# Designing a minibinder against a DUF1264 domain-containing protein

A tryptophan on a helix, flanked by alanines and next to a nonpolar loop, is the landmark of this site on a DUF1264 domain-containing protein from sordariomyceta. The binder is a 63-residue miniprotein with four strands. All structures and binding changes described here come from computation rather than experiment.

Target sequence, possibly one domain of the protein: MSPRAYLSLPEFADDEVRQCLLYDSAEKNARLIGIEYMVSPRIYESLPAEERKLWHSHVFEVKSGMLVMPNALPVPAAAWELAEKREMEQVIELYGKVYHLWQTDRGDKVPLGGPKLMTSFTADGQLDFDLVAERDKRFGTDHQLKKASRKDIPSPRVHPDADMAWSP

Starting binder: MDDDDDQRETYSKMRVIVTKLGPGSYRFRFFSGSRRIRDVTVDDDDDDDDDEVTVDAYFLSFH

This is the structural model for those sequences.
Amino acid sequence: MSPRAYLSLPEFADDEVRQCLLYDSAEKNARLIGIEYMVSPRIYESLPAEERKLWHSHVFEVKSGMLVMPNALPVPAAAWELAEKREMEQVIELYGKVYHLWQTDRGDKVPLGGPKLMTSFTADGQLDFDLVAERDKRFGTDHQLKKASRKDIPSPRVHPDADMAWSP
Amino acid sequence: MDDDDDQRETYSKMRVIVTKLGPGSYRFRFFSGSRRIRDVTVDDDDDDDDDEVTVDAYFLSFH
């Protein structure tokens, strides 16, 4: 077996469309509060213009170090950190559309109303990084180290139709 | 507009299967729902246990 680290895509994996379930905590009984779909740039660019406006980029989340995957695995920290970075290399290319289904932050006792697009933070000045530092303390992560380790990940150009939550 | 305090942590669940392939060598299989989306292999020559572990991994983000 060759000593190397690499990313491989399984023959039947579809890396162009992902579905993610959003929860209000990492606990076993966490509430499902939303759903995110992520698509490749190829699919995104093929969408009608009005549909493209519903989607956000991931460049800021990755490059700022805000987006992290804490290690909960029985593997050496260095092995996990490399796997996480390889995952960020893929995620940075994707566009996401996030629907809030249960607005627990509003105090809703049941999931009221129709789905609403969630705000995603896509640029400096949108997110209070004191909140990120507080999260880091709880999970033993360090967004500034992640920012530094991700410097060599190329930043894709963001389509001008994306990230419209910040453009009235 | 009741949303200027909406900077909340969110937890995006992904299933990960980790296989130890040999000494210091690991394969991470990432799943989105039922679809396998990515394999990552990390190789380090210092252990020969080949057990497999399935865990939930989370993207921690803010919305």
């Amino acid at each position: 077996m060759s000593p190397r680290a690499y990313l491989s895509l399984p023959e039947f994996a579809d890396d162009e469309v992902r579905q993610c379930l959003l929860y209000d905590s990492a606990e076993k009984n966490a509430r499902l509060i939303g759903i995110e779909y992520m698509v490749s740039p190829r699919i995104y660019e093929s969408l009608p213009a009005e549909e493209r406006k519903l989607w956000h980029s991931h460049v800021f989340e990755v490059k700022s170090g805000m987006l992290v995957m804490p290690n909960a695995l029985p593997v050496p920290a260095a092995a996990w950190e490399l796997a996480e970075k390889r995952e960020m290399e893929q995620v940075i290319e994707l566009y996401g559309k996030v629907y809030h289904l249960w607005q627990t932050d509003r105090g809703d006792k049941v999931p009221l109303g129709g789905p609403k697009l969630m705000t995603s933070f896509t640029a400096d000045g949108q997110l209070d990084f004191d909140l990120v530092a507080e999260r880091d303390k709880r999970f033993g992560t360090d967004h500034q180290l992640k920012k530094a380790s991700r410097k060599d990940i190329p930043s894709p150009r963001v389509h001008p139709d994306a990230d419209m939550a910040w453009s009235p | 507009m009741d949303d200027d305090d909406d900077q909340r942590e969110t937890y995006s669940k992904m299933r990960v299967i980790v296989t130890k392939l040999g000494p210091g060598s690991y394969r991470f299989r990432f799943f989105s729902g039922s679809r396998r989306i990515r394999d990552v292999t990390v190789d380090d020559d210092d252990d020969d246990d080949d057990d497999e572990v399935t865990v939930d991994a989370y993207f921690l983000s803010f919305h």

Each step makes replacements in the best design so far and is compared with it. Replacements are carried forward only where stated.

## The helix around target W80

Step 1. What does F28A + V40A do?

Prediction: The pair is expected to hurt. Binder F28, on strand 2, lies against target L73, V75, A79, W80 and A83, while V40, on strand 3, meets target A83 and R86. Neither alanine keeps a steady contact, probably because a methyl group cannot reach across this largely nonpolar surface.

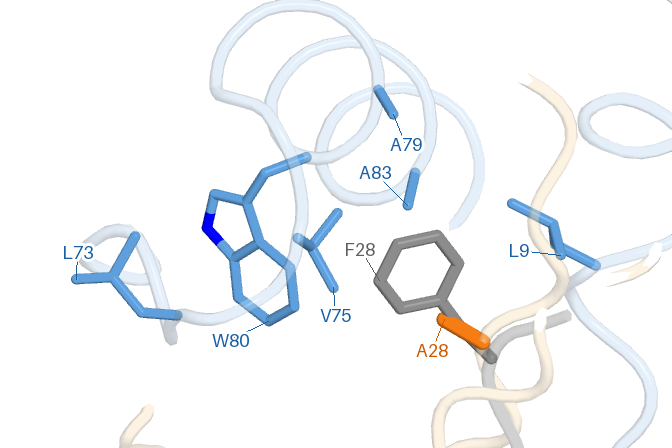
F28A near target L73, V75, A79, W80 and A83, with the old side chain gray, the new one orange and target residues blue. Here and below, any dashes link polar atoms that lie close in one sampled model; the description keeps to bonds found in a majority of the models.

Step 2. How does Y26W + V40E + V42D fare?

Prediction: It is expected to be a much weaker binder, and no reliable complex emerges. Binder Y26, on strand 2, covers target V75, P76 and A79, while V40 and V42 line the helix from target A79 to R86. Carboxylates may be costly to bury there, and tryptophan may not fit.

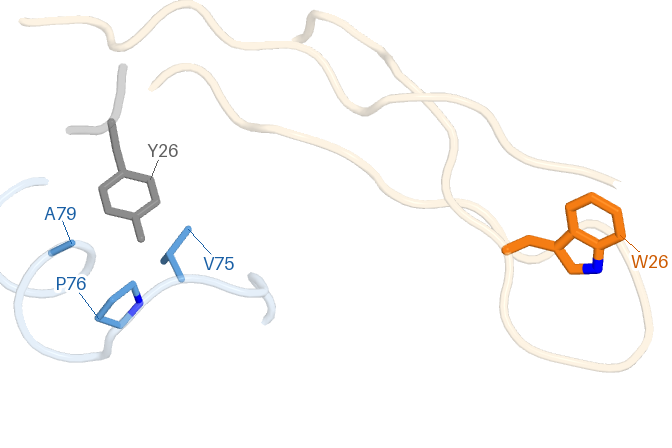
Y26W, overlaid on the earlier design's pose, with target V75, P76 and A79.

## The outer strands and the loop facing target Q19

Step 3. What follows from I37P + F59W + F62M?

Prediction: Binding is predicted to improve, and all three are carried forward. On binder strand 4, W59 keeps the phenylalanine's contacts with target L67, M69, E87 and M88, trading V91 for V68 and E84. The larger ring may fill this space better. Binder M62 retains target M66, F121 and L127 but gives up L131, V132 and R135, and P37, in a loop, loses target R18. The pose also shifts, so no single replacement can be credited.

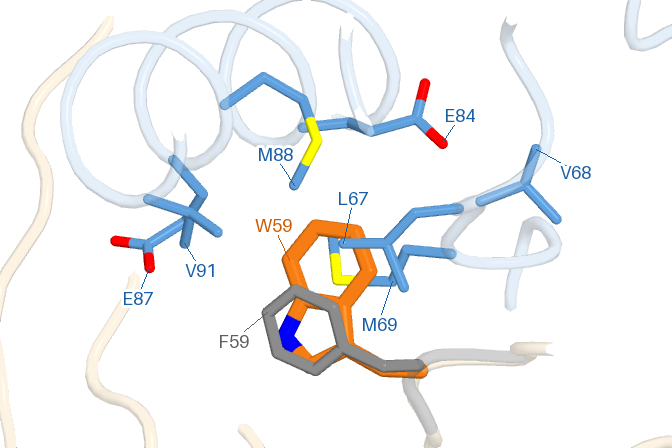
F59W among target L67, V68, M69, E84, E87, M88 and V91.

Step 4. What is the effect of S34L + D56I?

Prediction: This variant is predicted to bind far more weakly and cannot be placed with confidence. Binder loop residue S34 hydrogen-bonds to target Q19, which a leucine side chain cannot do. Binder D56, on strand 4, only grazes target A72, so its contacts explain little.

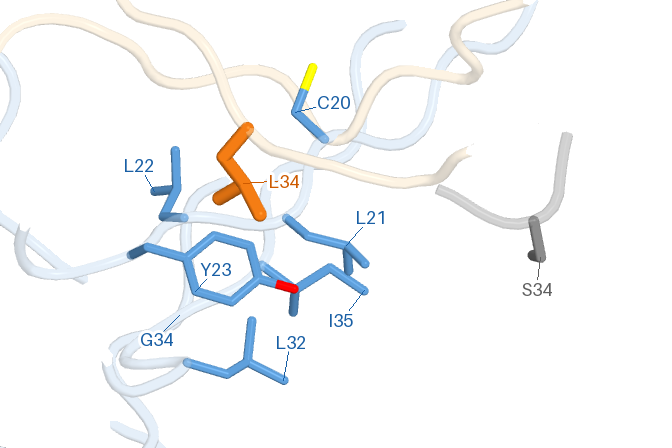
S34L, overlaid on the earlier design's pose, with target C20, L21, L22 and Y23.

Step 5. How does R8A + E9Q + Y11K change binding?

Prediction: It is expected to hurt badly, leaving the binding mode uncertain. On binder strand 1, R8 touches target D105 and E9 forms a salt bridge with target R138. Binder Y11 pairs its backbone with target Y23 and contacts Y23 through A26, plus F139. Removing two complementary charges and an aromatic ring plausibly loosens this whole edge.

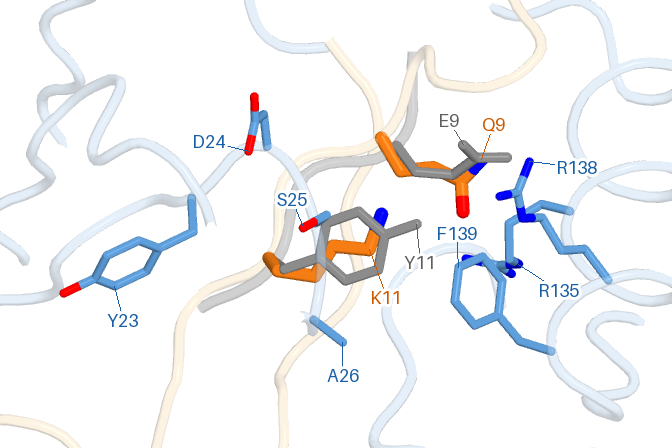
Y11K and E9Q with target Y23, D24, S25, A26, R135, R138 and F139.

Step 6. What about V40A + V42M + S61L?

Prediction: A far weaker binder is expected, with no dependable pose. Binder V40 sits against target A83, R86 and E87, and V42 against A79, L82 and A83. Shrinking one and lengthening the other may spoil the fit to the helix. Binder S61, on strand 4, lightly brushes target E61, M66, L67 and R135, where leucine may lack room.

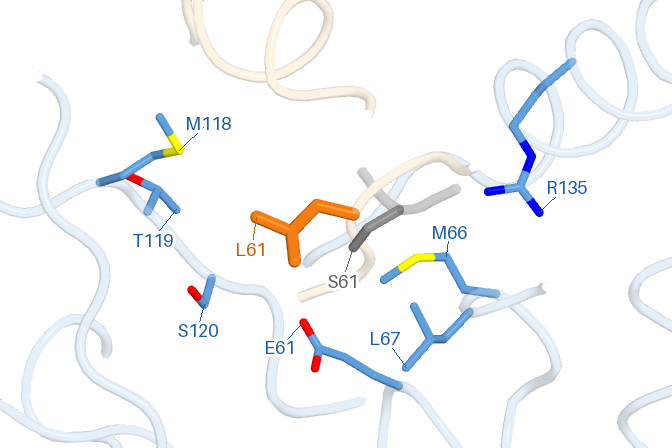
S61L, overlaid on the earlier design's pose, with target E61, M66, L67 and R135.

Step 7. Where does E9G + V16T + F30Y lead?

Prediction: The set is predicted to impair binding severely, and the binder's placement is unresolved. Glycine removes the charge that binder E9 offers target R138 and may make strand 1 floppier. The other replacements add hydroxyl groups to nonpolar side chains: binder V16 skims target W80, and F30 contacts target M69 and E87. Any of these could contribute.

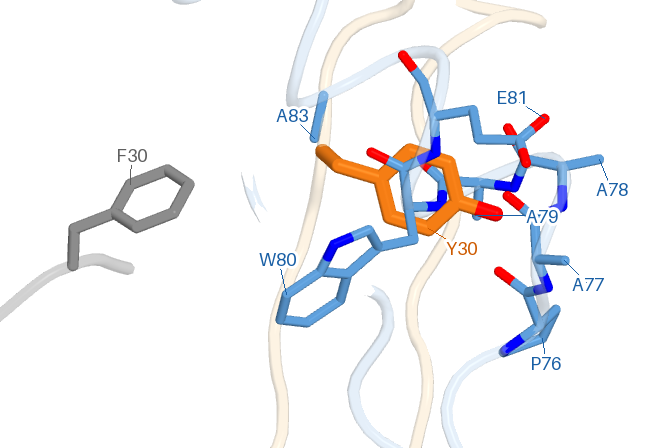
F30Y, overlaid on the earlier design's pose, with target P76, A79, W80 and A83.

## The rim of the site, from target R18 to P76

Step 8. What does K13R + D44V do?

Prediction: The design is predicted to bind much more tightly, and both replacements are carried forward. Binder R13, on strand 1, keeps the lysine's contact with target Y23 and its hydrogen bond to the E27 backbone, but loses S25 and A26. Binder loop residue V44 meets target A78 and A79 as aspartate does, minus a hydrogen bond. Valine plausibly suits these alanines better than a charge. Binder S34 also gains backbone pairing with target Q19.

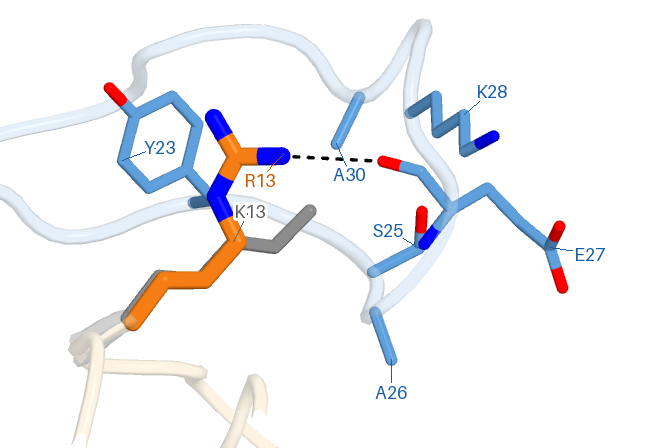
K13R beside target Y23, S25, A26 and E27.

Step 9. How does S34D + P37I + V40A fare?

Prediction: It is expected to hurt considerably. Binder D34 loses the serine's hydrogen bonds to target Q19, and neighboring G33 loses its own. Binder A40 withdraws from target A83 and E87 and hardly reaches R86. Binder I37 regains target R18, but that apparently does not offset the losses.

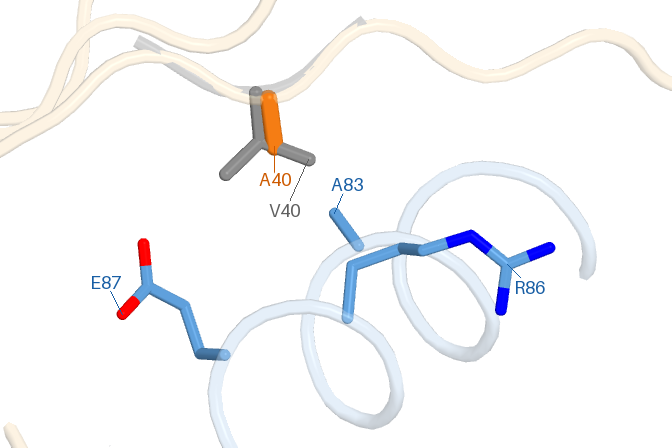
V40A facing target A83, R86 and E87.

Step 10. What comes of D43G + D46L + D48E?

Prediction: Weaker binding is predicted, although the replaced positions keep their partners. Binder 43, on strand 3, still grazes target L82, and loop positions 46 and 48 still touch target P76. Elsewhere, binder Y26 loses target A79, and G33 and S34 lose backbone bonds to target Q19. Glycine may loosen the strand, but the local contacts do not explain the result.

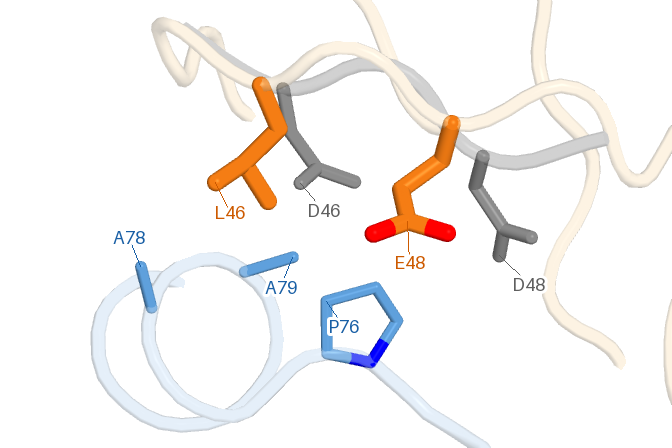
D46L and D48E near target P76, A78 and A79.

Step 11. What is the effect of D2S + P37I?

Prediction: The variant is expected to be a much weaker binder. Binder position 2 has no steady contact either way. As in step 9, binder I37 touches target R18 while G33 and S34 lose their hydrogen bonds to target Q19. The repeat suggests that proline, though not itself in contact, holds this loop in a useful shape.

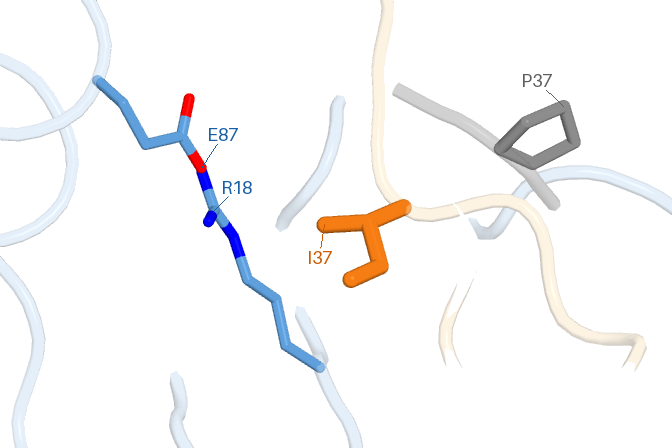
P37I with target R18 and E87.

Step 12. And D2S + D48M + M62F?

Prediction: These are expected to help, and all are carried forward. Binder M48 adds target V75 to the aspartate's contact with P76, as suits a flexible nonpolar chain. The restored binder F62 regains target L131, V132 and R135, and binder R8 forms a salt bridge with target D105. Their shares cannot be separated. Binder S2 still makes no steady contact, and its presence here points toward P37I as the trouble in step 11.

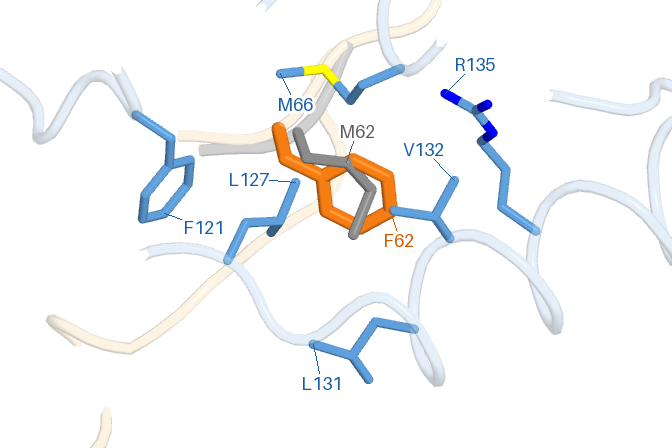
M62F among target M66, F121, L127, L131, V132 and R135.

## Around target Y23 and the R135 helix

Step 13. What does R13Y + R36K do?

Prediction: Binding is predicted to stay about the same, so the best design so far stands. Binder Y13 still rests against target Y23, without the hydrogen bond to the E27 backbone, which suggests that this bond is dispensable. In the binder loop, K36 preserves the arginine's salt bridge with target D14.

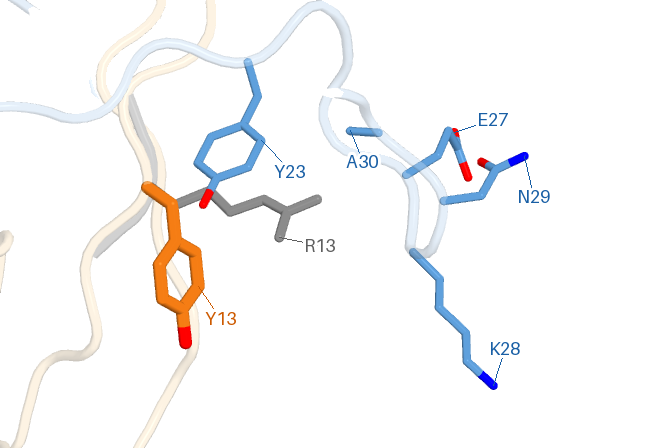
R13Y beside target Y23, E27, K28 and N29.

Step 14. How does R13A + A57V + W59F fare?

Prediction: It is predicted to impair binding. Binder A13 loses target Y23 and E27 and only skims L21. Binder F59 gives up target V68 and E84 while regaining V91, and position 57 touches target W80 with either side chain. Backbone bonds to target Q19 also disappear. Smaller residues at 13 and 59 may both cost something.

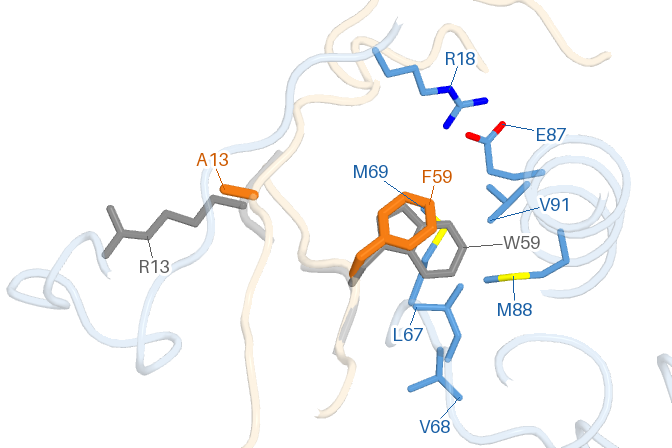
W59F and R13A with target R18, L67, V68, M69, E87, M88 and V91.

Step 15. What follows from S12N + M48Q?

Prediction: A weaker binder is expected. Binder N12, on strand 1, makes firmer contact with target C20 than serine does. Binder Q48 keeps target P76 but loses V75, and binder V53 loses target P74. A polar amide probably suits this nonpolar loop less well than methionine, though N12 may share the cost.

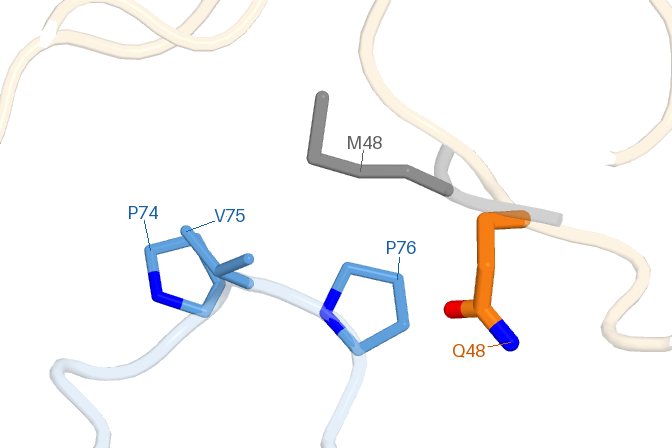
M48Q next to target P74, V75 and P76.

Step 16. What about R13A + V44D?

Prediction: This pair is expected to hurt. Binder A13 touches target Y23 this time but cannot hydrogen-bond to E27. Binder D44 meets target A78 and A79 just as valine does, so any penalty there probably comes from putting charge against nonpolar groups. Both positions change together, as in step 8, leaving their separate effects unknown.

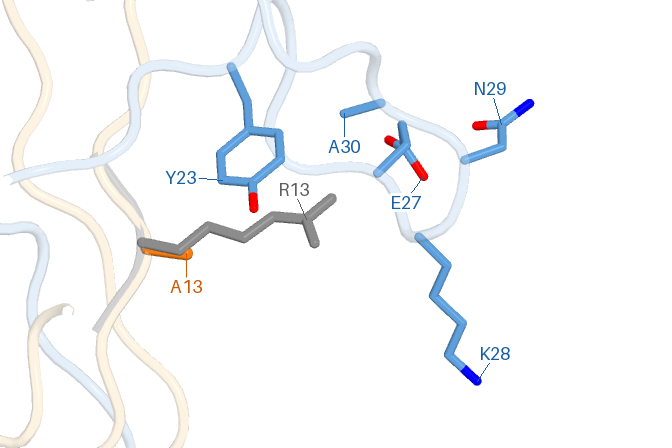
R13A near target Y23, E27, K28 and N29.

Step 17. Where does E9L + Y26K + R38K lead?

Prediction: Binding is predicted to be far weaker, and no trustworthy arrangement is found. Leucine cannot replace the salt bridge from binder E9 to target R138, and K26 puts a charge where tyrosine covers target A79. Binder R38, on strand 3, pairs with target E87 while lying close to the like charge of target R18, a balance that lysine might upset.

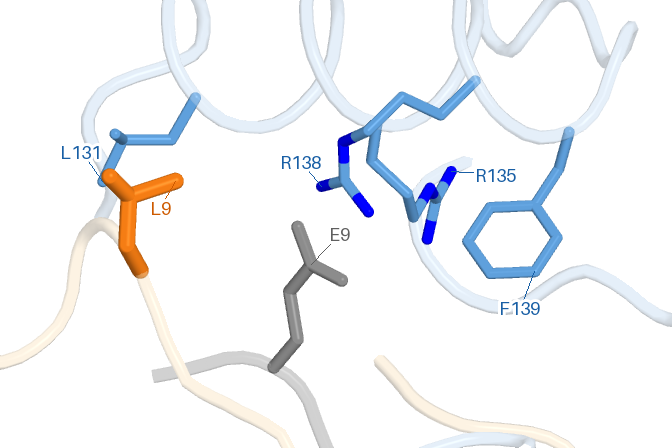
E9L, overlaid on the earlier design's pose, with target L131, R135, R138 and F139.

Step 18. What is the effect of D4Y + S12P + S34T?

Prediction: The variant is predicted to bind more weakly. Binder Y4 gains a contact with target T119, and P12 settles against target L22. Binder T34 touches target R18 and Q19 but loses the serine's hydrogen bonds. Those bonds may matter more than the added surface, and proline may also strain strand 1.

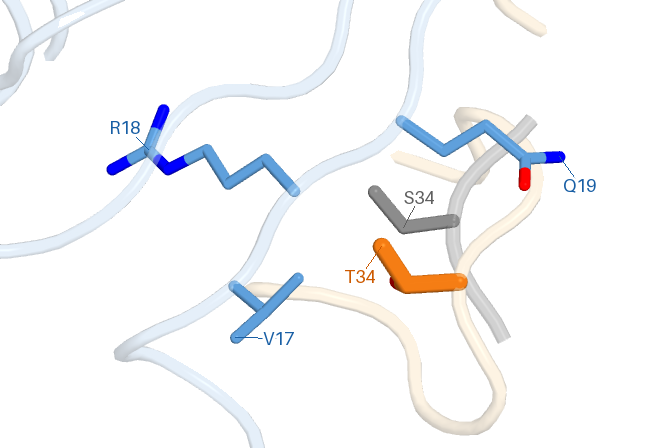
S34T beside target V17, R18 and Q19.

Step 19. How does Q7V + D47K + F62L change binding?

Prediction: Little change is expected, and the replacements are not kept. Binder V7 retains target F121 and L131 but loses L127 and the hydrogen bonds to the Q126 and D128 backbones. Binder L62 holds only target M66, L127 and V132, while position 47 brushes target P76 with either charge. This corner appears to tolerate smaller nonpolar residues.

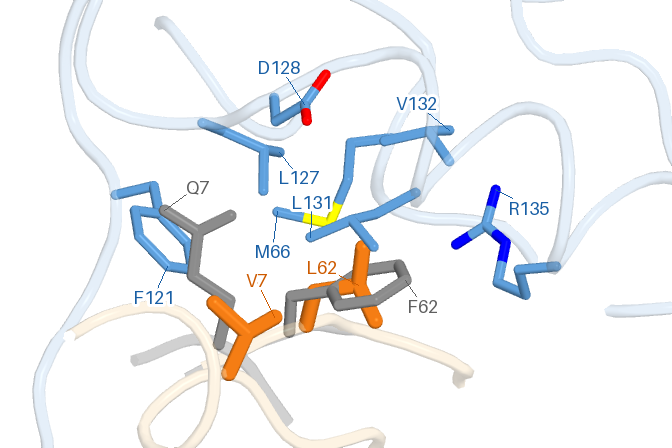
F62L and Q7V with target M66, F121, L127, D128, L131, V132 and R135.

## What this target wants from a binder

The best design overall comes from step 12 and carries D2S + K13R + I37P + D44V + D48M + F59W. Its modelled interface is confident, and it is predicted to bind much more tightly than the starting binder.

Final binder: MSDDDDQRETYSRMRVIVTKLGPGSYRFRFFSGSRRPRDVTVDVDDDMDDDEVTVDAYWLSFH

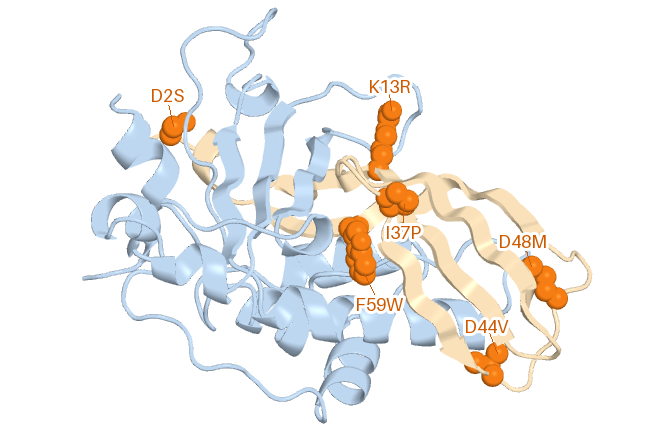
The final complex, with the target pale blue, the binder pale orange and side chains that differ from the start as orange spheres.

Because replacements come in groups, these preferences are inferences. Along target P74 to E87, the predictions favor nonpolar cover: aromatic rings at binder 26, 28 and 30, valines at 40, 42 and 44, and methionine at 48. On strand 4, they favor tryptophan at binder 59, against target L67 to M69, and a hydrophobic residue at 62, where phenylalanine, methionine and leucine all appear workable.

Around this core, the predictions favor binder E9 opposite target R138, Y11 and a large residue at 13 along target Y23, and a positive charge at 36 for target D14. Binder S34 and P37 seem to support the loop's hydrogen bonds to target Q19.

The predictions argue against alanine at binder 13, 28 or 40, acidic residues at 40, 42 or 44, and replacing E9, S34 or P37, even when the new residue adds a contact.